# Substitutions in a nanobody against a NIPSNAP protein

The target is a NIPSNAP protein from Hyphomicrobiales.

Target sequence: MIVEIRTYTFRSGTMAQYLAAFHRIGFALQKKHLGQCLGFLTSETGPIEQVVQIFGYESWEDRDHRRAALYADASFKAMSEELHPLIQSKDSQIFRSVPFAAP

Starting nanobody, numbered sequentially along the chain: EVKLVESGGGLVQPGGSLRLSCAASGFNVRVYFVGWYRQTPGKQRDLVADIFTSILKNYGDSVKGRFTISRDNTKNTVYLQMNSLKPEDTAVYYCARGNEDFPGVPEYWGQGTQVTVSS

Modelled complex:
């Protein structure tokens, strides 16, 4: 299993708009293609205006197929175009599960 | 540091072929959209093709059926195979890393490679 941790930093005062769009439609669209995320978090300390999203995939091939399907979804594309100006930066890091610590 | 290095440009006759290479460092090409854009003097950079994994590929209308985008994950490299080249394909070709959530606005650009199609 591989795990992807995605960190989004928002322009000042825009995180609430992003979260509202995800509550309205984005979370369901993401779940449709990626399945239930392992975490969807906002920053509590440290850098403010951050969201962290955590995903698990069976393999690189599983991630390839599922994220390609997400990015091809017309509703997700439309939402992403609307939300892009709110995002200051985003980062993706991929980890592999350590077998002895797997749930 | 994100870097994108293009190679494979040159002079070619109409109907000829070229293969462009984009060697990436500082990120994994498997994770992001990576694509080719081209620019003629005085114009904006236009999408030629982009790829996310080997599954999702997009092409500009003027190059569909003639150009093929591909990648090699082990070399962290993206390729553009350009066939049936026409004089209007003459441009500087740039490799760029796109945004996963908004593929139309790349954040990082290479220095470009010149492609000239001349009879």
């Amino acid at each position: 299993m591989i795990v992807e941790i995605r960190t989004y930093t928002f322009r000042s005062g825009t995180m609430a708009q992003y979260l509202a769009a995800f509550h309205r439609i984005g979370f369901a669209l993401q779940k449709k293609h990626l399945g239930q995320c392992l975490g969807f978090l906002t920053s509590e300390t440290g850098p403010i205006e951050q969201v962290v999203q955590i995903f698990g995939y069976e393999s690189w091939e599983d991630r390839d197929h599922r994220r390609a399907a997400l990015y091809a979804d017309a509703s997700f594309k439309a939402m992403s175009e609307e939300l892009h100006p709110l995002i200051q930066s985003k980062d993706s890091q991929i980890f592999r599960s350590v077998p002895f610590a797997a749930p | 540091e994100v870097k994108l290095v293009e190679s494979g440009g040159g002079l070619v006759q109409p109907g000829g072929s070229l293969r462009l290479s984009c060697a990436a460092s500082g990120f994994n090409v498997r994770v992001y959209f990576v694509g080719w854009y081209r620019q003629t003097p005085g114009k904006q950079r236009d999408l030629v093709a982009d790829i996310f994994t080997s599954i999702l590929k997009n092409y500009g209308d003027s190059v569909k059926g003639r150009f093929t985008i591909s990648r090699d994950n082990t070399k962290n490299t993206v390729y553009l195979q350009m066939n049936s080249l026409k004089p209007e394909d003459t441009a500087v070709y740039y490799c760029a890393r796109g945004n996963e959530d908004f593929p139309g606005v790349p954040e990082y650009w290479g220095q470009g490679t010149q492609v000239t199609v001349s009879s």

All structures and binding effects described here are computed predictions, not measurements.

## Trial 1: Glu100→Asp and Val105→Tyr

Is this binder improved by Glu100→Asp and Val105→Tyr in CDR3?

Result: It appears so; predicted binding strengthens. The shorter Asp100 keeps the salt bridges to target Arg6 and Arg63, adds one to Lys90 and hydrogen-bonds to Tyr71. Where valine had no stable contact, Tyr105 lies against target Glu81 and His84, hydrogen-bonding to the glutamate. Binder Asn99 loses its hydrogen bonds to the target. Either substitution could supply the gain, and both enter the baseline, the best design so far.

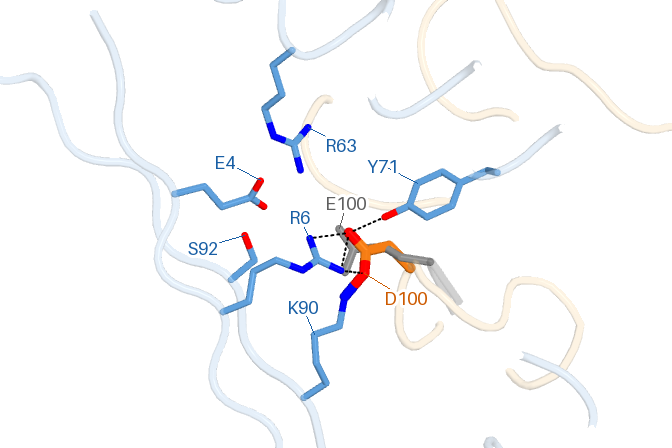
Glu100→Asp, with the old side chain gray, the new one orange and target residues, including Arg6, Arg63, Tyr71 and Lys90, blue. Only one of the repeated predictions is pictured each time, with dashes for its possible hydrogen bonds; some don't hold up in repeat predictions, and the text doesn't count them.

## Trial 2: Phe52→Leu and Tyr105→Thr

What do Phe52→Leu in CDR2 and Tyr105→Thr do to the binder's affinity?

Result: They are predicted to lower it sharply. Leu52 retains target Tyr71 but gives up Arg67 and Ala68, while Thr105 loses target Glu81 and only grazes His84. Both side chains cover less surface, so this trial cannot apportion the loss. The baseline stands.

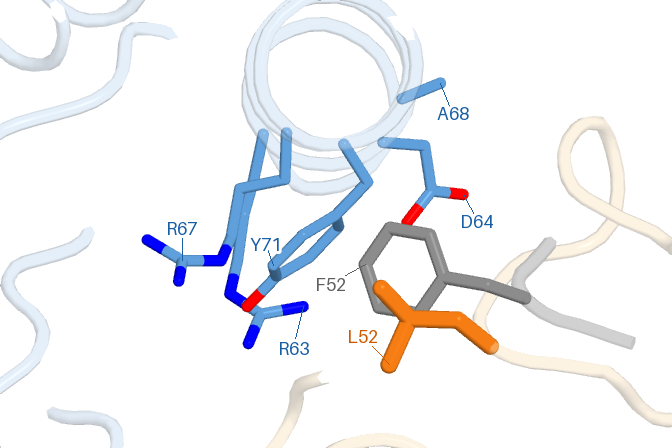
Phe52→Leu beside target Arg67, Ala68 and Tyr71.

## Trial 3: Arg30→Tyr

Is the CDR1 variant Arg30→Tyr better than, worse than or the same as the baseline?

Result: Far worse, by prediction. Arg30 rests on target Trp60 and forms a salt bridge with Asp64. The tyrosine variant cannot be placed reliably on the target, leaving no new contacts to explain the drop. Arginine stays.

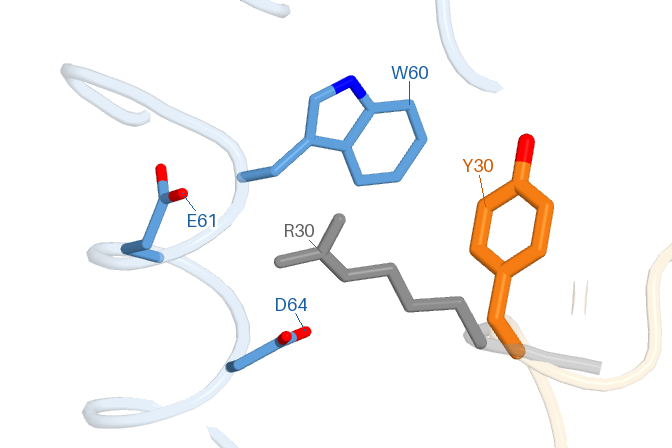
Arg30→Tyr near target Trp60, Glu61 and Asp64.

## Trial 4: Asn99→Asp and Tyr105→Arg

Should Asn99→Asp with Tyr105→Arg, both in CDR3, be considered a gain-of-binding variant?

Result: No, predicted binding is about the same. Asp99 lies against target Lys90 as asparagine did. Arg105 still touches target His84 and replaces the hydrogen bond to Glu81 with a salt bridge, while binder Asp101 loses its bridge to target Arg67. Gains and losses may cancel, and neither substitution is kept.

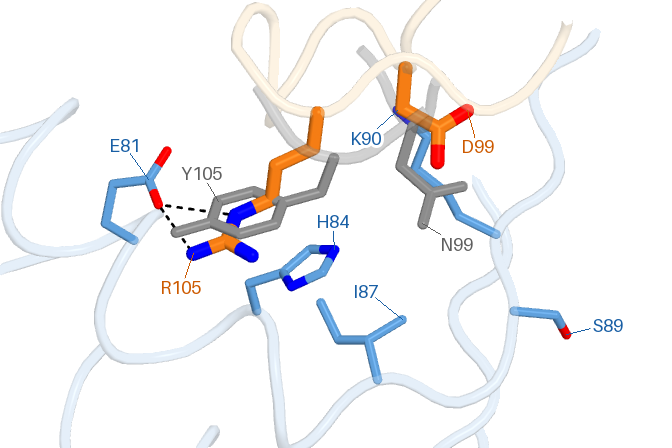
Asn99→Asp and Tyr105→Arg with target Glu81, His84 and Lys90.

## Trial 5: Phe33→Asp and Asp100→Tyr

Is the binder improved by Phe33→Asp in CDR1 together with Asp100→Tyr?

Result: It appears not; computed binding worsens. Asp33 loses the ring's contact with target Tyr71. Tyr100 touches target Ile87 but abandons the bonds to Arg6, Arg63, Lys90 and Tyr71. Removing an acid from that basic cluster is a plausible cost, though untested on its own. The baseline is unchanged.

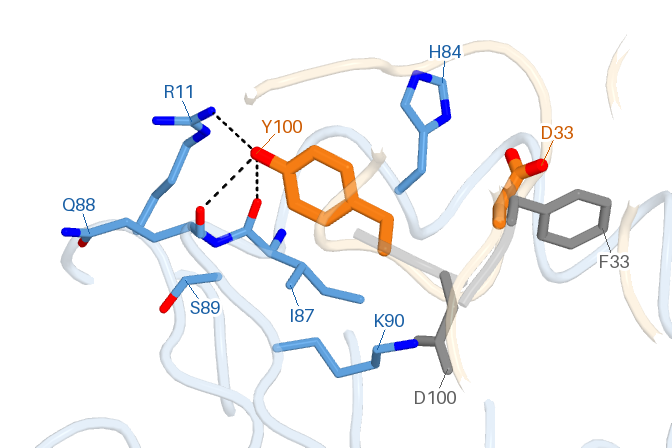
Phe33→Asp and Asp100→Tyr, with the old binder laid onto the new pose, near target His84, Ile87 and Lys90.

## Trial 6: Arg30→Leu and Phe33→Arg

What do Arg30→Leu and Phe33→Arg do to affinity for the target?

Result: They lower the predicted affinity. Leu30 stays on target Trp60 and makes a backbone hydrogen bond to Arg63, but has no charge to pair with Asp64. Arg33 finds no lasting partner in place of target Tyr71. Binder Phe52 and Ile55 also lose some packing, which suggests a shifted fit. Both substitutions are dropped.

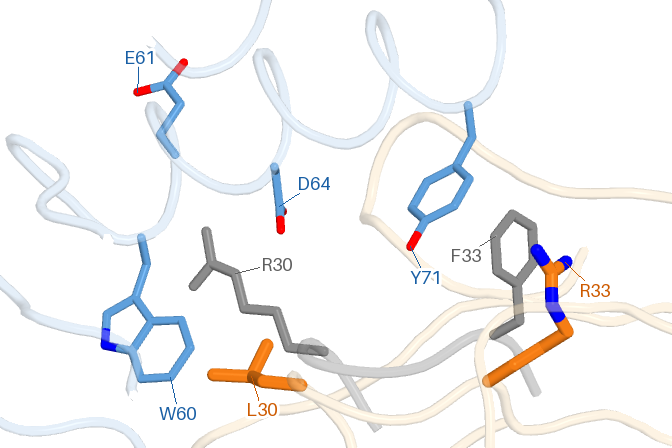
Arg30→Leu and Phe33→Arg with target Trp60, Asp64 and Tyr71.

## Trial 7: Phe52→Leu and Ser54→Ala

Is the CDR2 variant with Phe52→Leu and Ser54→Ala better, worse or the same for binding?

Result: Better, as modelled. Local contacts hardly explain it: Leu52 keeps only target Tyr71, and Ala54 just brushes target Asp64, where serine had no stable contact. Elsewhere, binder Val31 gains target Lys90, Ser92 and Ile94, although binder Arg30 loses its salt bridge and Phe33 its packing. The nanobody may be settling differently. Both substitutions join the baseline, and leucine's presence here points to Thr105 as the likelier liability in Trial 2.

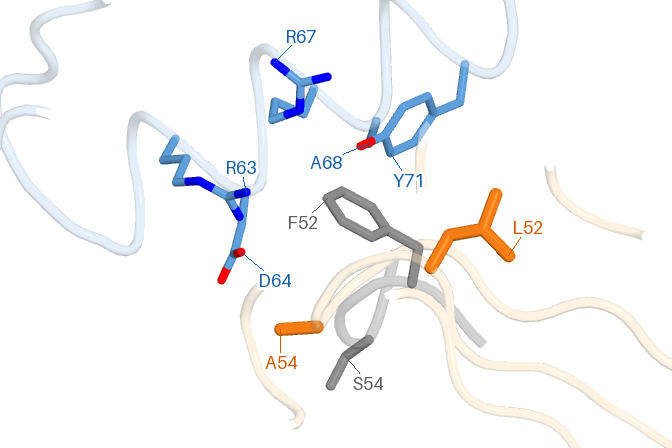
Phe52→Leu and Ser54→Ala beside target Asp64, Arg67, Ala68 and Tyr71.

## Trial 8: Ile55→Gly

Should Ile55→Gly in CDR2 count as a gain-of-binding substitution?

Result: No, it brings a large predicted loss. Ile55 covers His65 and Ala68 on a target helix, and glycine has no side chain to do so. Binder Thr53 and Leu56 also slip off target Tyr71. Lost hydrophobic contact and a looser loop probably both contribute, and isoleucine is retained.

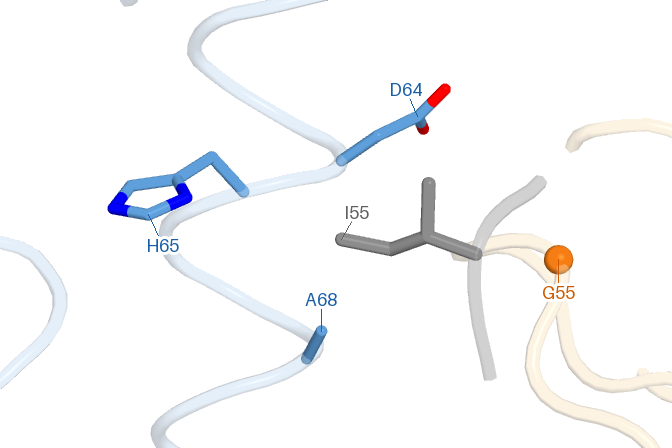
Ile55→Gly facing target Asp64, His65 and Ala68.

## Trial 9: Thr53→Trp and Tyr105→Gly

Is the binder improved by Thr53→Trp in CDR2 with Tyr105→Gly?

Result: It appears not; predicted binding is far weaker. In the baseline, Thr53 fits against target Asp64, Ala68 and Tyr71, and binder Tyr105 against target Glu81 and His84. Tryptophan may crowd the first patch while glycine vacates the second, but no dependable model of the complex emerges to check this. Neither is kept.

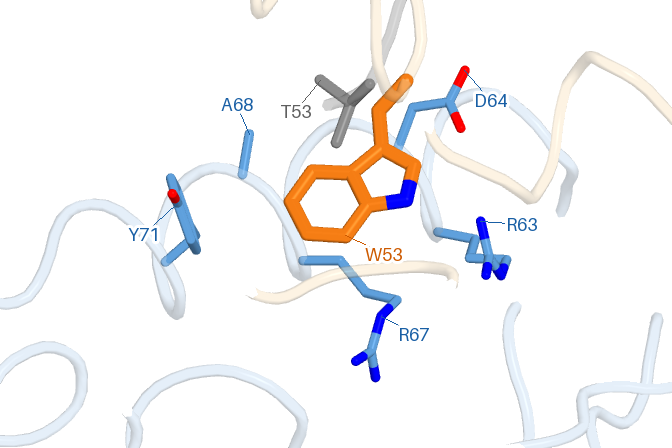
Thr53→Trp near target Asp64, Ala68 and Tyr71.

## Trial 10: Asp100→Gln and Phe102→Tyr

What do Asp100→Gln and Phe102→Tyr in CDR3 do to affinity?

Result: Computed affinity falls steeply. Neutral glutamine cannot reproduce Asp100's salt bridges to target Arg6, Arg63, Arg67 and Lys90. An added hydroxyl may also suit Phe102's partly hydrophobic site poorly, among target Ser80, Leu83, His84 and Ile87. With the variant's placement uncertain, both ideas remain inferences. The baseline holds.

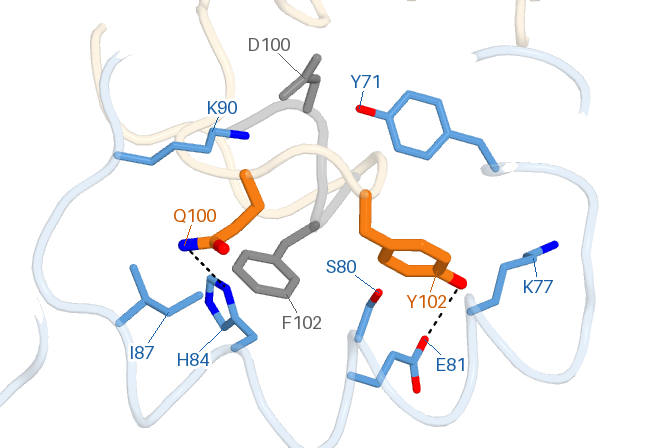
Asp100→Gln and Phe102→Tyr with target Tyr71, Ser80, His84, Ile87 and Lys90.

## Trial 11: Tyr32→Asn and Thr53→Tyr

Does Tyr32→Asn in CDR1 with Thr53→Tyr make binding better, worse or the same?

Result: Much worse, in the prediction. Asn32 loses tyrosine's hydrogen bonds to the backbone of target Lys90 and Ser92. Tyr53 adds contacts with target Arg63 and Arg67, yet binder Asp100 loses its bridges to target Arg6 and Arg63. The extra contact may come at the expense of more valuable bonds. Neither substitution is carried forward.

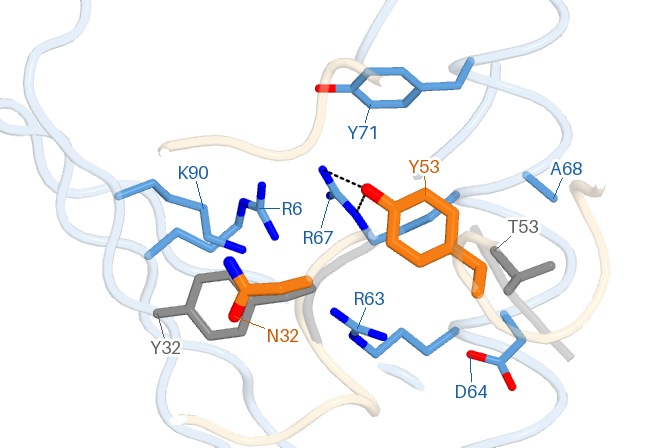
Tyr32→Asn and Thr53→Tyr with target Arg6, Arg63, Arg67 and Lys90.

## Trial 12: Leu56→Tyr

Should Leu56→Tyr in CDR2 be considered a gain-of-binding variant?

Result: Yes, and the predicted gain is large. Tyr56 keeps leucine's contacts with target Ala68 and Tyr71 and extends to Ala72. The small alanines probably leave room for a broad ring to lie along the helix and bury more surface. Made alone, this substitution earns the credit and enters the baseline.

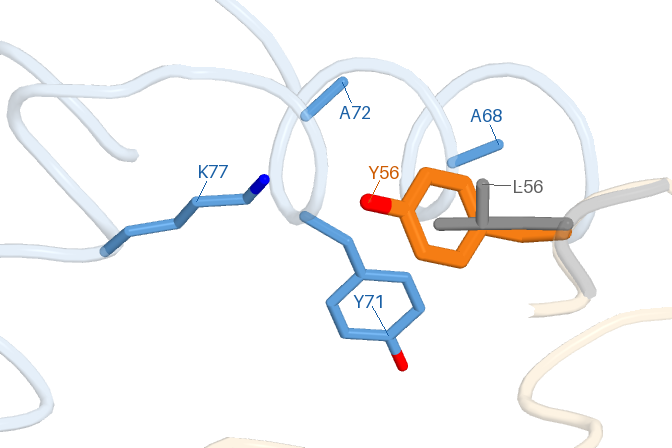
Leu56→Tyr beside target Ala68, Tyr71 and Ala72.

## Trial 13: Ile55→His and Asn99→Tyr

Is the binder improved by Ile55→His and Asn99→Tyr?

Result: It appears not; modelled binding worsens greatly. His55 keeps target His65 but loses Asp64 and Ala68. Tyr99 gains a hydrogen bond to the backbone of target Lys90, while binder Val31 and Tyr32 lose theirs to that residue. The new bond seems a poor exchange, and the baseline stands.

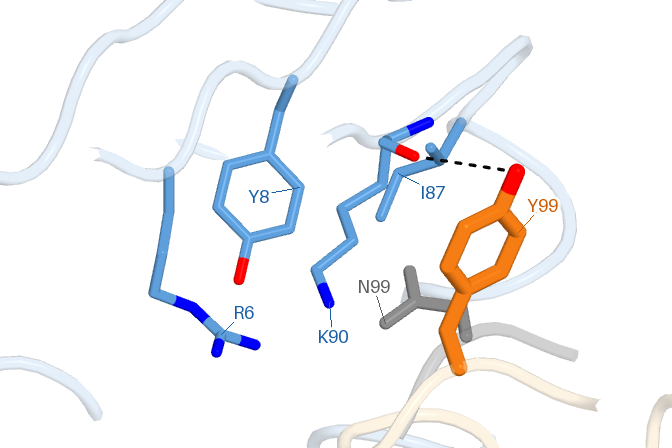
Asn99→Tyr near target Arg6, Tyr8, Ile87 and Lys90.

## Trial 14: Arg30→Tyr and Asn99→Asp

What do Arg30→Tyr and Asn99→Asp do to the binder's affinity?

Result: They are expected to lower it severely. Arg30 normally meets target Trp60, and binder Asn99 meets target Lys90, but the variant yields no trustworthy arrangement to compare. Tyr30 is the stronger suspect, having been harmful alone in Trial 3. Both are discarded.

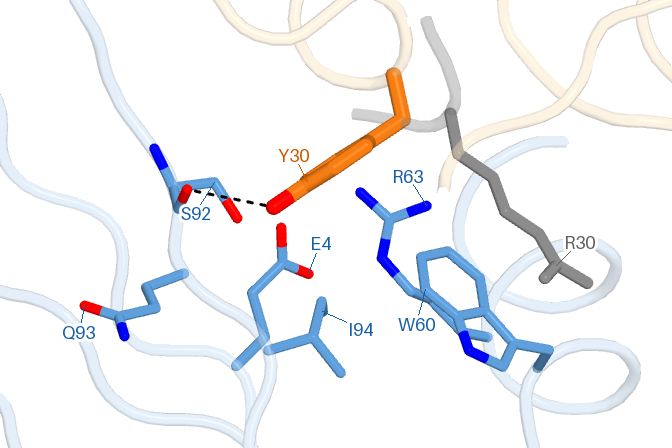
Arg30→Tyr with target Trp60, Arg63, Ser92 and Ile94.

## Trial 15: Leu52→Phe and Ile55→Asn

Is the variant with Leu52→Phe and Ile55→Asn better, worse or the same for binding?

Result: Far worse, as computed. Phe52 recovers target Arg67 and Ala68, but polar Asn55 lets go of target Asp64, His65 and Ala68. This fits the other losses on replacing Ile55, although phenylalanine may contribute. The baseline keeps leucine and isoleucine.

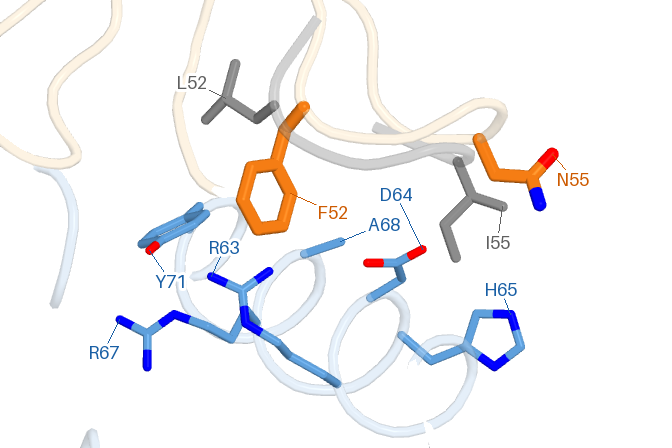
Leu52→Phe and Ile55→Asn along target Asp64, His65, Arg67, Ala68 and Tyr71.

## Trial 16: Asp101→Thr and Tyr105→Asn

Should Asp101→Thr with Tyr105→Asn, both in CDR3, count as a gain-of-binding variant?

Result: No, it is predicted to lose binding heavily. Asp101 pairs with target Arg6 and Arg67 and hydrogen-bonds to Tyr8, while binder Tyr105 leans on target His84. Losing either the charge or the ring could matter, but the new complex is too uncertain to interpret. Neither substitution is adopted.

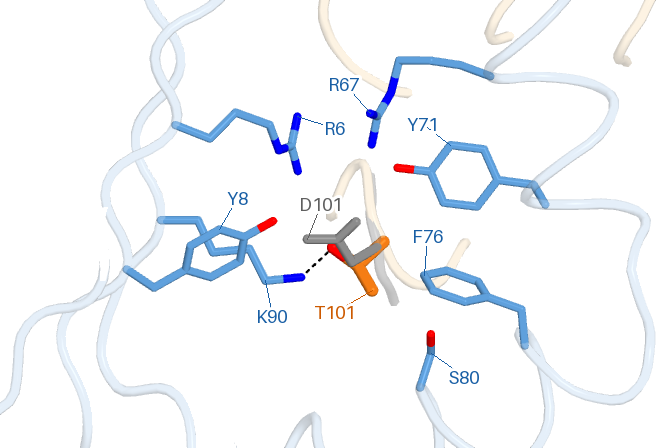
Asp101→Thr among target Arg6, Tyr8, Arg67 and Ser80.

## Trial 17: Leu52→Ile and Phe102→His

Is the binder improved by Leu52→Ile and Phe102→His?

Result: It appears not; predicted binding weakens. Ile52 still touches target Tyr71. His102 retains phenylalanine's neighbours and adds a hydrogen bond to the backbone of target Ser80. The contacts do not explain the loss, though burying a more polar ring may carry a cost. The baseline is unchanged.

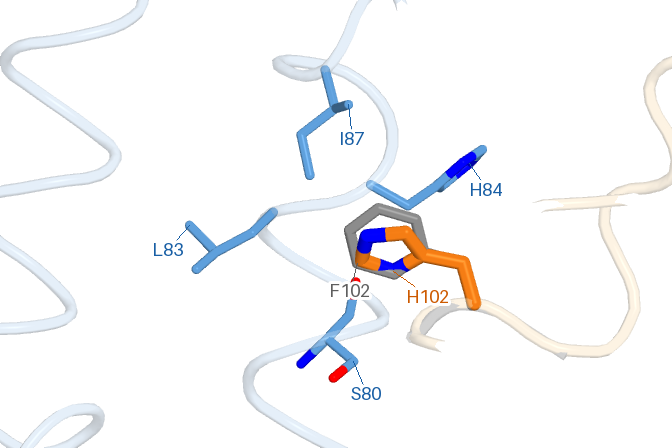
Phe102→His among target Ser80, Leu83, His84 and Ile87.

## Trial 18: Arg30→Ile

What does Arg30→Ile do to affinity for the target?

Result: It lowers the computed affinity. Ile30 still meets target Trp60, but, among other shifts, binder Thr53 loses target Tyr71 and binder Asp100 loses its bridge to target Arg6. Long, flexible arginine may seat the nanobody better than a branched side chain does, and it is retained.

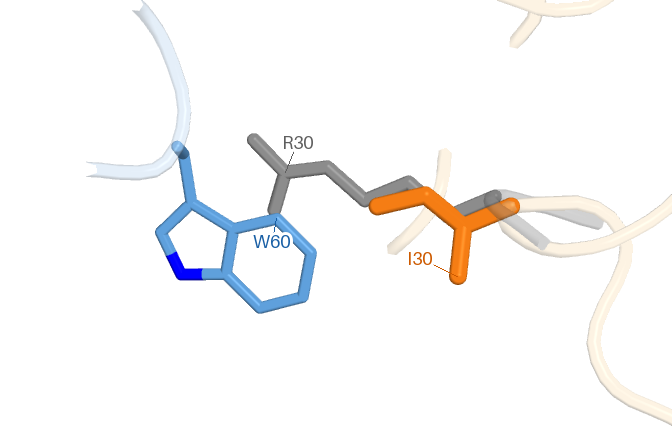
Arg30→Ile beside target Trp60.

## The final design

The best design is that of Trial 12, which carries Phe52→Leu, Ser54→Ala, Leu56→Tyr, Glu100→Asp and Val105→Tyr. It is predicted to bind far better than the starting nanobody, with a confidently modelled interface.

Final sequence: EVKLVESGGGLVQPGGSLRLSCAASGFNVRVYFVGWYRQTPGKQRDLVADILTAIYKNYGDSVKGRFTISRDNTKNTVYLQMNSLKPEDTAVYYCARGNDDFPGYPEYWGQGTQVTVSS

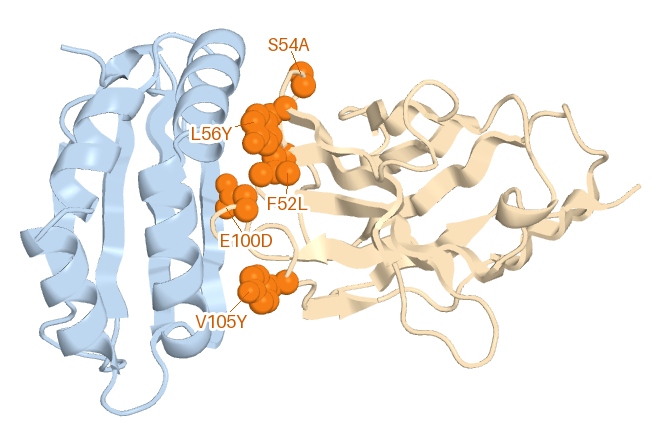
The whole final complex, with the target pale blue, the binder pale orange and side chains that differ from the start as orange spheres.

## What this target wants from a binder

In the binder's CDR3, the predictions favor aspartates at 100 and 101, facing the basic cluster of target Arg6, Arg67 and Lys90. They also favor phenylalanine at 102 and a large side chain at 105, tyrosine or possibly arginine, around target His84. These preferences all rest on paired substitutions.

In CDR2, they favor hydrophobic cover for the target helix from Asp64 to Ala72. Binder Ile55 and Tyr56 have the clearest support, alongside Leu52 and a compact Thr53. In CDR1, they favor Arg30 against target Trp60, with binder Val31 and Tyr32 along the target strand that carries Lys90.

The changes to avoid, on these predictions, are neutralizing the CDR3 acids, shrinking the side chain at 105, putting a bulky ring at 53, making 55 tiny or polar, and trading Arg30 for an aromatic or aliphatic residue.